Scientist: The target is a large polyvalent protein associated domain-containing protein from Anaerococcus. Its site spans strands and loops rich in aromatic residues, and our binder is a nanobody, numbered sequentially.

The target sequence: MTTLTTNYPYNNIVGKNYDKNLTTKEISKEVKKQAKKLYPEIKISARSEYNAIWINIKVKEENEETKEIRNNIQKLLNSYNYDKGDAMTDYFDSNFYGFVKLELI

The starting nanobody: QVQLQESGGGLVQAGGSLRLSCAASGTTFPIILMGWYRQAPGKEREFVAAIFIDGDPNYADSVKGRFTISRDNAKNTVYLQMNSLKPEDTAVYYCAVRDLGGSPRGNFDYWGQGTQVTVSS

Backbone model:
Amino acid sequence: MTTLTTNYPYNNIVGKNYDKNLTTKEISKEVKKQAKKLYPEIKISARSEYNAIWINIKVKEENEETKEIRNNIQKLLNSYNYDKGDAMTDYFDSNFYGFVKLELI
Amino acid sequence: QVQLQESGGGLVQAGGSLRLSCAASGTTFPIILMGWYRQAPGKEREFVAAIFIDGDPNYADSVKGRFTISRDNAKNTVYLQMNSLKPEDTAVYYCAVRDLGGSPRGNFDYWGQGTQVTVSS
């Protein structure tokens, strides 16, 4: 989940798995690995691109079950991030942009 | 170098609607976040709405339910549909973007020159 907020004071959200020494490449690989353990039958890809991580879940239909899987994997990805920004002051502060989406096949 | 061109501003009566557009050109990196800010005379610039490349929007409380942000990633264009306009929405509206080539920390990377929206009673 990518999050923008208007807070006073700033957001202070740090994911439980955040580690300043992990790269986006390392995070994307670990999240894909854990997601496959949670959902062995899903088709999932993960890539990193500079400051972004993209996780695609290939599904035959979009329904409540596949949306819940996407949401849970998004929560897993967010656990490696932080968000201390404040959109009111045009300020953003996170470790990466993280996106999990369903891809209909 | 990214250039931003806003359009769609103008004069409208209270209760009316306007649709703002902002097109980004000269891009080298994907535009990860596009947003709108506004500034009324004598006031600080304030956040209106923003939308990530995946379509995830965020709104200031003062515009929720009345304004809708959307984007067309193929055209690198962000839109702001403004409904139920009030005189207090009168301001210069600025488009702003962040691209993937910069840090995920800091301010917006590029700003437009602004478009005037005037809502008369």
């Amino acid at each position: 989940m990518t999050t923008l907020t208007t807070n006073y004071p700033y957001n202070n959200i740090v994911g439980k798995n955040y580690d300043k020494n992990l790269t986006t490449k390392e995070i994307s690989k670990e999240v894909k690995k854990q997601a496959k353990k949670l959902y062995p039958e899903i088709k999932i890809s993960a890539r990193s691109e500079y400051n972004a991580i993209w996780i695609n879940i290939k599904v035959k239909e979009e329904n409540e079950e596949t949306k819940e899987i996407r949401n849970n994997i998004q929560k897993l990805l967010n656990s490696y991030n932080y968000d201390k920004g404040d959109a009111m002051t045009d300020y953003f502060d996170s470790n990466f942009y993280g996106f999990v989406k369903l891809e209909l096949i | 170098q990214v250039q931003l061109q806003e359009s769609g501003g103008g004069l409208v009566q209270a209760g009316g609607s306007l649709r703002l557009s902002c097109a980004a050109s000269g891009t080298t990196f994907p535009i990860i976040l596009m947003g709108w800010y506004r500034q009324a005379p004598g006031k600080e610039r304030e956040f209106v709405a923003a939308i990530f490349i995946d379509g995830d929007p965020n709104y200031a409380d003062s515009v929720k339910g009345r304004f809708t942000i959307s984007r067309d990633n193929a055209k690198n264009t962000v839109y702001l549909q403004m409904n139920s306009l009030k005189p207090e929405d009168t301001a210069v509206y600025y488009c702003a973007v962040r691209d993937l080539g910069g840090s995920p920390r800091g301010n917006f990377d590029y700003w437009g020159q602004g478009t005037q929206v005037t809502v008369s009673s």

Colleague: These structures and outcomes are all computed predictions, so real binding may differ.

Scientist: What happens if the binder takes I to W at position 32, L to I at 33, D to N at 54 and G to S at 101?

Colleague: That is predicted to impair binding. Originally, binder I32 rests against target Y97 and F99, and binder L33 against target F92. Tryptophan may crowd that aromatic surface, but the candidate cannot be placed reliably.

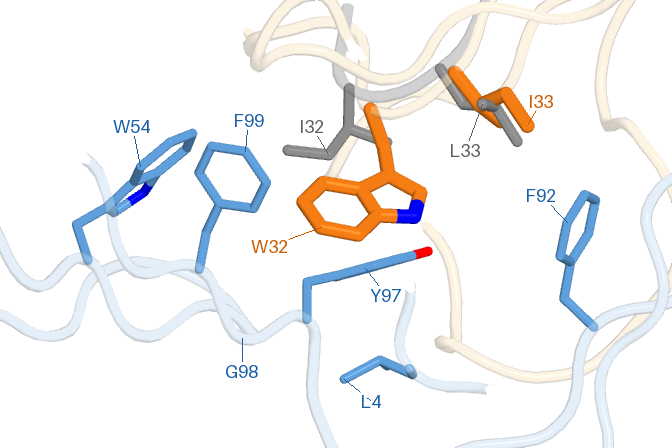
I to W at 32 and L to I at 33, with old side chains gray, new ones orange, and target residues, including F92, Y97 and F99, blue. Dashes in these pictures mark polar contacts in a single prediction; the text follows the consensus of the predictions, so the two can differ.

Scientist: And I to V at position 53, L to I at 100 and G to F at 106?

Colleague: A large predicted loss, with no dependable pose. Binder L100 had fitted against target E49, N51 and A52, while binder G106 shared a backbone hydrogen bond with target F92. Phenylalanine may not fit where glycine approaches so closely.

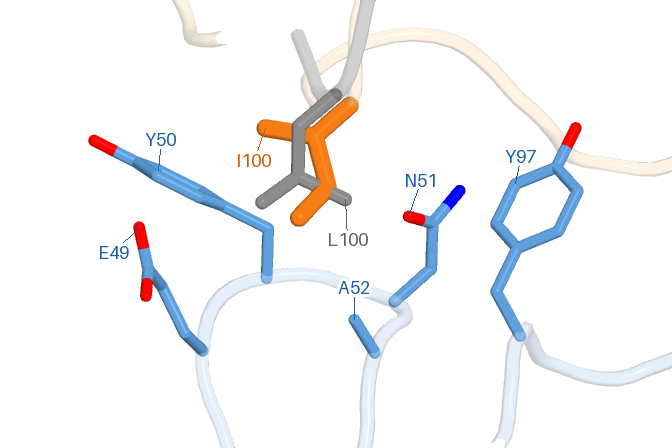
L to I at 100, beside target E49, N51 and A52.

Scientist: What about D to T at position 54, R to M at 98, G to P at 101 and S to A at 103?

Colleague: The modelled interaction gets much weaker. Methionine cannot reproduce binder R98's hydrogen bond to target Y97, but that bond may be dispensable, and without a trustworthy pose the cause stays open.

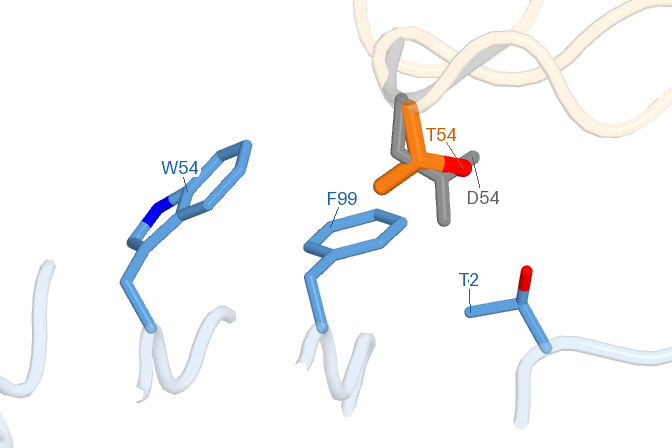
D to T at 54, overlaid on the earlier pose near target W54 and F99.

Scientist: R to V at position 98, R to L at 105 and N to K at 107?

Colleague: This candidate is far less likely to bind, by the model. Binder R98, R105 and N107 had touched target Y97, D93 and D90, respectively. Replacing three polar contacts may unsettle the binder's CDR3 loop, though its new arrangement is uncertain.

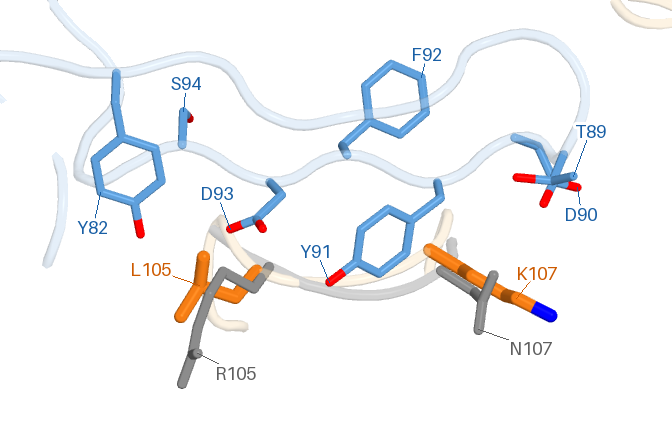
R to L at 105 and N to K at 107, near target D90 and D93.

Scientist: How about D to S at position 56, G to A at 102 and R to L at 105?

Colleague: That is computed to be strongly unfavorable, leaving no convincing placement. Binder G102's backbone had bonded to target N51. Leucine at 105 removes a positive charge beside target D93, which may contribute.

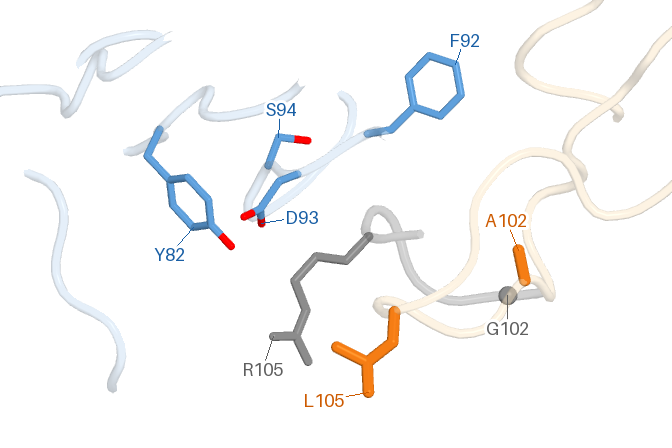
R to L at 105 and G to A at 102, overlaid on the earlier pose with target Y82, D93 and S94.

Scientist: And L to F at position 33, S to T at 103 and P to A at 104?

Colleague: Predicted binding falls sharply, and the pose is unresolved. Binder P104 had nestled among target N51, S94, N95 and Y97. Alanine offers less surface and rigidity, plausibly loosening that turn.

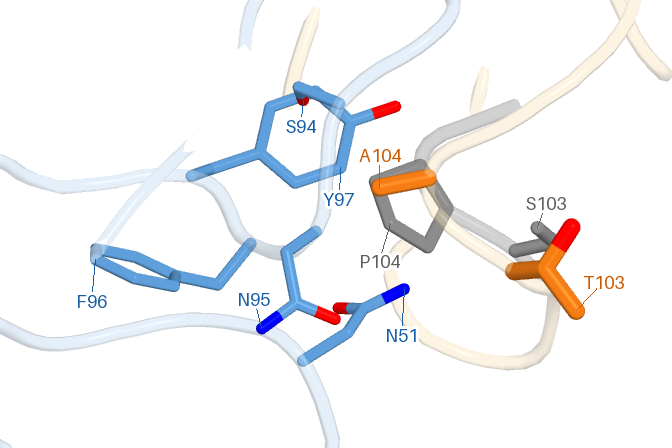
P to A at 104 and S to T at 103, beside target N51, N95 and Y97.

Scientist: What about R to K at position 98, G to Y at 101, S to P at 103 and F to Y at 108?

Colleague: That is predicted to improve binding and becomes the working design. Binder K98 and Y108 still touch target F92, although their predecessors' hydrogen bonds disappear. The backbones of binder L100 and Y101 now bond to target N51, while binder P104 and R105 gain bonds to the target backbone at D93 and S94. Proline may hold CDR3 in a suitable shape, but no change is isolated.

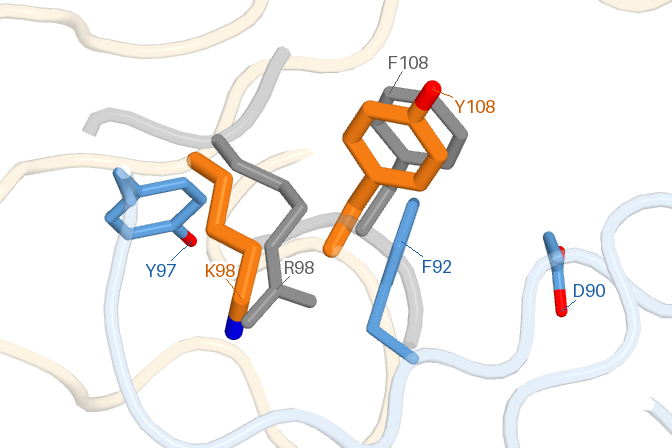
F to Y at 108 and R to K at 98, with target D90, F92 and Y97.

Scientist: From there, F to I at position 29, K to W at 98, R to S at 105 and Y to I at 108?

Colleague: A large predicted loss, without a reliable pose. Binder R105 had hydrogen-bonded to target Y82 and the backbone of S94. Serine probably cannot reach both, and tryptophan may crowd target F92.

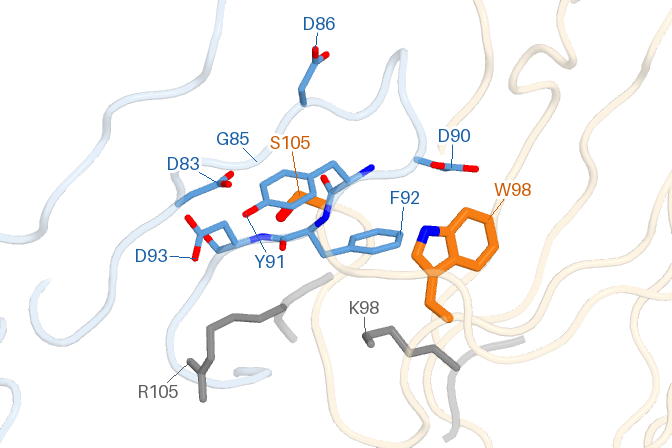
R to S at 105 and K to W at 98, overlaid on the earlier pose near target F92 and D93.

Scientist: I to L at position 32, G to V at 102, G to A at 106 and Y to F at 108?

Colleague: The modelled interaction weakens greatly. The two binder glycines had made backbone bonds to target N51 and F92. These particular replacements might strain the loop, but the new contacts are too uncertain to tell.

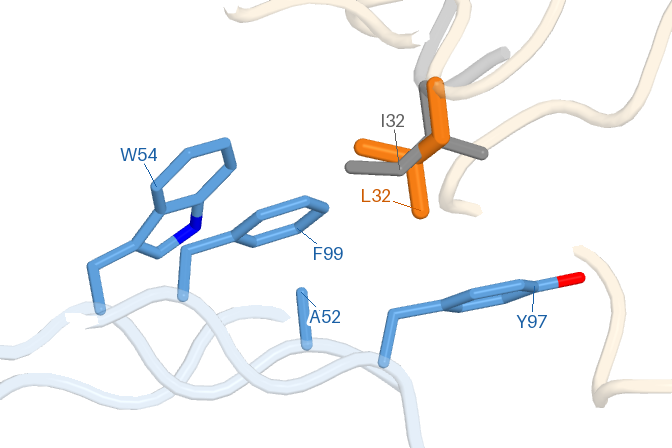
I to L at 32, beside target Y97 and F99.

Scientist: And P to V at position 104 with G to W at 106?

Colleague: That pair is computed to be highly unfavorable, with no credible placement. Binder P104 and G106 had paired with the target backbone from F92 to S94. Proline restricts backbone angles and glycine permits unusual ones, so replacing them may distort that pairing.

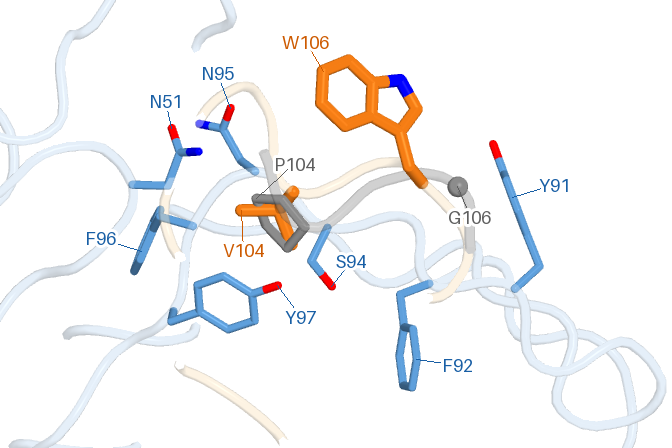
P to V at 104 and G to W at 106, near target F92, S94 and Y97.

Scientist: How about F to G at position 29, Y to R at 101 and G to K at 102?

Colleague: A predicted gain, making this the working design. Binder position 29 releases target Y50, and binder R101 now lies against that ring, a partner well suited to arginine's flat, charged end. Binder K102 keeps the backbone bond to target N51, so glycine is unnecessary there. Elsewhere, binder D54 gains a salt bridge to target K101, which may help offset a few lost contacts.

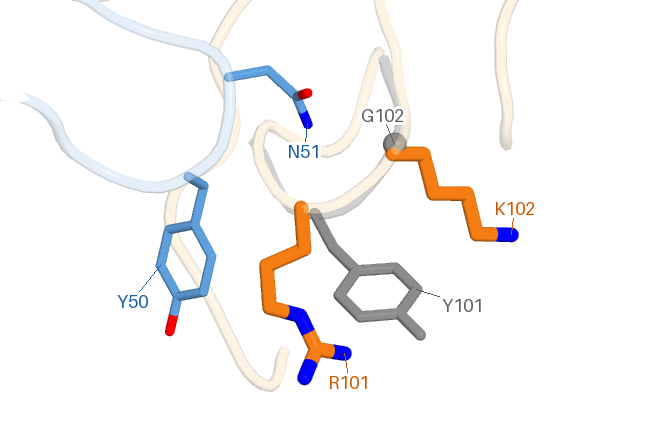
Y to R at 101 and G to K at 102, beside target Y50 and N51.

Scientist: Then L to Y at position 100, P to A at 103 and Y to I at 108?

Colleague: By the model, binding is much less likely. Binder Y100 keeps its backbone bond but loses leucine's packing against target N51 and Y97. Binder F52 also leaves target Y97 and F99, suggesting a poorer fit across the strands.

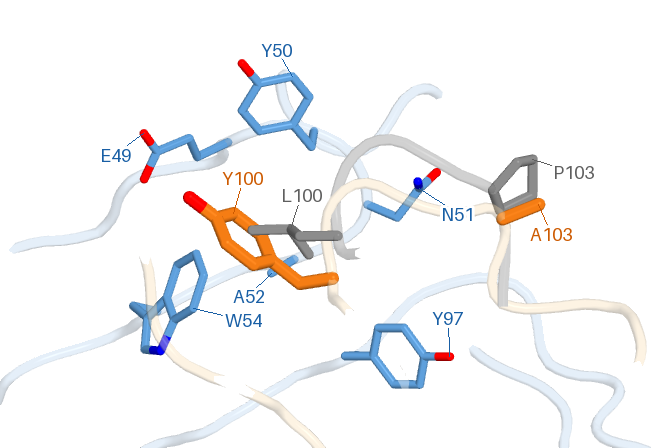
L to Y at 100 and P to A at 103, near target Y50, N51 and Y97.

Scientist: L to D at position 100 with N to I at 107?

Colleague: That is predicted to impair binding severely, and no clear pose emerges. Binder N107 had only grazed the target. Aspartate seems the likelier cause, replacing a well-packed leucine with negative charge near target E49.

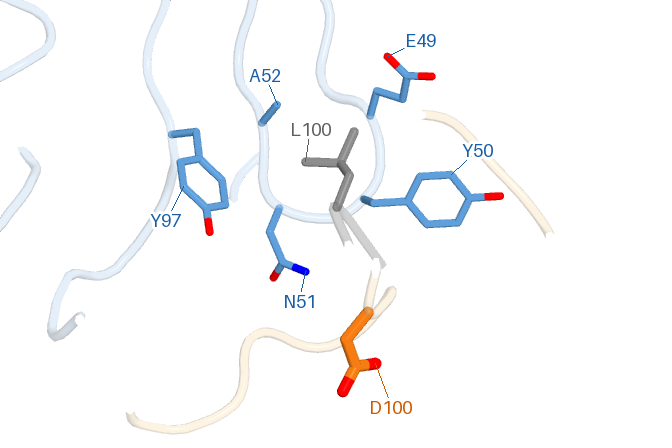
L to D at 100, overlaid on the earlier pose beside target E49 and Y97.

Scientist: What about I to V at position 32 and L to I at 33?

Colleague: The modelled interaction gets stronger, and both changes enter the working design. Binder V32 still meets target Y97 and F99, while binder I33 reaches target Y97 as well as F92. Binder I53 also regains contact with target F99. The smaller valine may let its neighbors settle closer. I33 appeared earlier in an unfavorable candidate, so context probably matters.

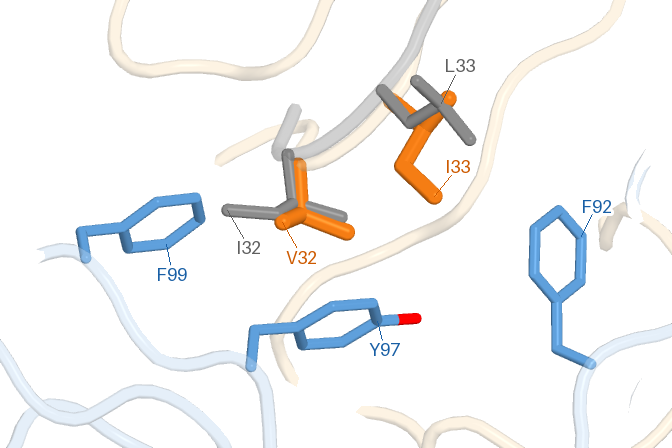
I to V at 32 and L to I at 33, against target F92, Y97 and F99.

Scientist: And D to S at position 54, L to I at 100, P to Y at 103 and G to A at 106?

Colleague: A large predicted loss. Binder S54 lacks the salt bridge to target K101, and binder positions 33, 52 and 100 all lose contact with target Y97. Binder A106 keeps its backbone bond, so lost charge pairing and packing seem the better explanation.

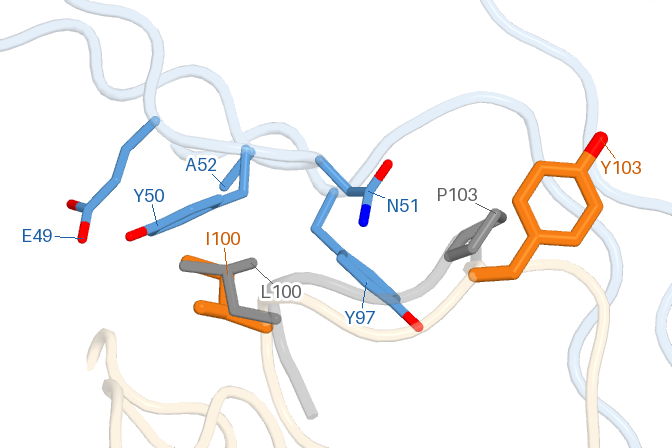
L to I at 100 and P to Y at 103, near target N51 and Y97.

Scientist: F to V at position 52, L to W at 100, R to I at 101 and N to I at 107?

Colleague: That is computed to be very unfavorable. Binder V52 appears too short to reach target Y97 and F99. Binder W100 picks up target W54 and F99 but gives up target Y97 and its backbone bond to N51, apparently a poor exchange.

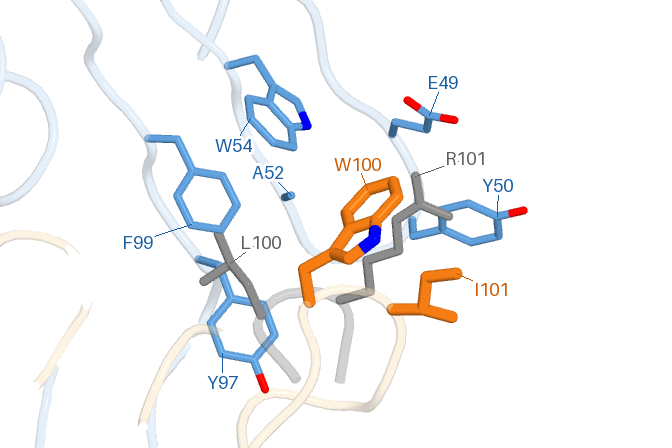
L to W at 100 and R to I at 101, with the old binder overlaid on the new pose near target Y50, W54 and F99.

Scientist: Which design comes out best overall?

Colleague: The working design carrying G29, V32, I33, K98, R101, K102, P103 and Y108. It has a confidently modelled interface and is predicted to bind far better than the start.

Its sequence: QVQLQESGGGLVQAGGSLRLSCAASGTTGPIVIMGWYRQAPGKEREFVAAIFIDGDPNYADSVKGRFTISRDNAKNTVYLQMNSLKPEDTAVYYCAVKDLRKPPRGNYDYWGQGTQVTVSS

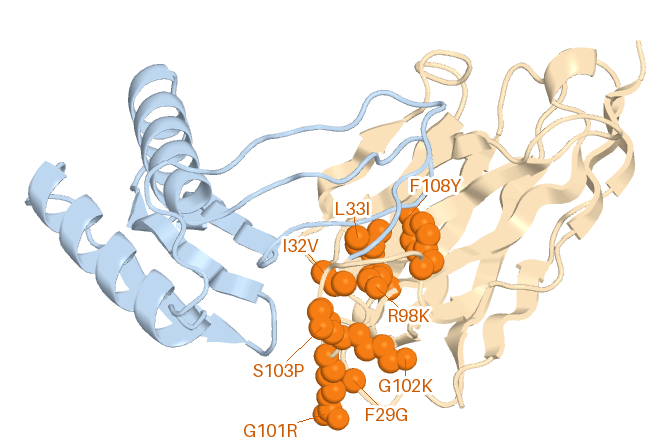
The final complex, with the target pale blue, the binder pale orange and side chains that differ from the start as orange spheres.

Scientist: So what does this target want from a binder?

Colleague: The predictions favor hydrophobic cover for target W54, F92, Y97 and F99, supplied by compact branched side chains at binder positions 32, 33 and 53, an aromatic at 52 and leucine at 100. Charges pair up too, binder R45 with target D90 and binder D54 with target K101.

In CDR3, they favor backbone hydrogen bonds from binder positions 100 to 102 to target N51, arginine at 101 against target Y50, and binder P104, R105 and G106 along target residues 92 to 94. They argue against uncovering target Y97 or replacing binder L100 or residues 104 to 107, although those replacements always came with other changes.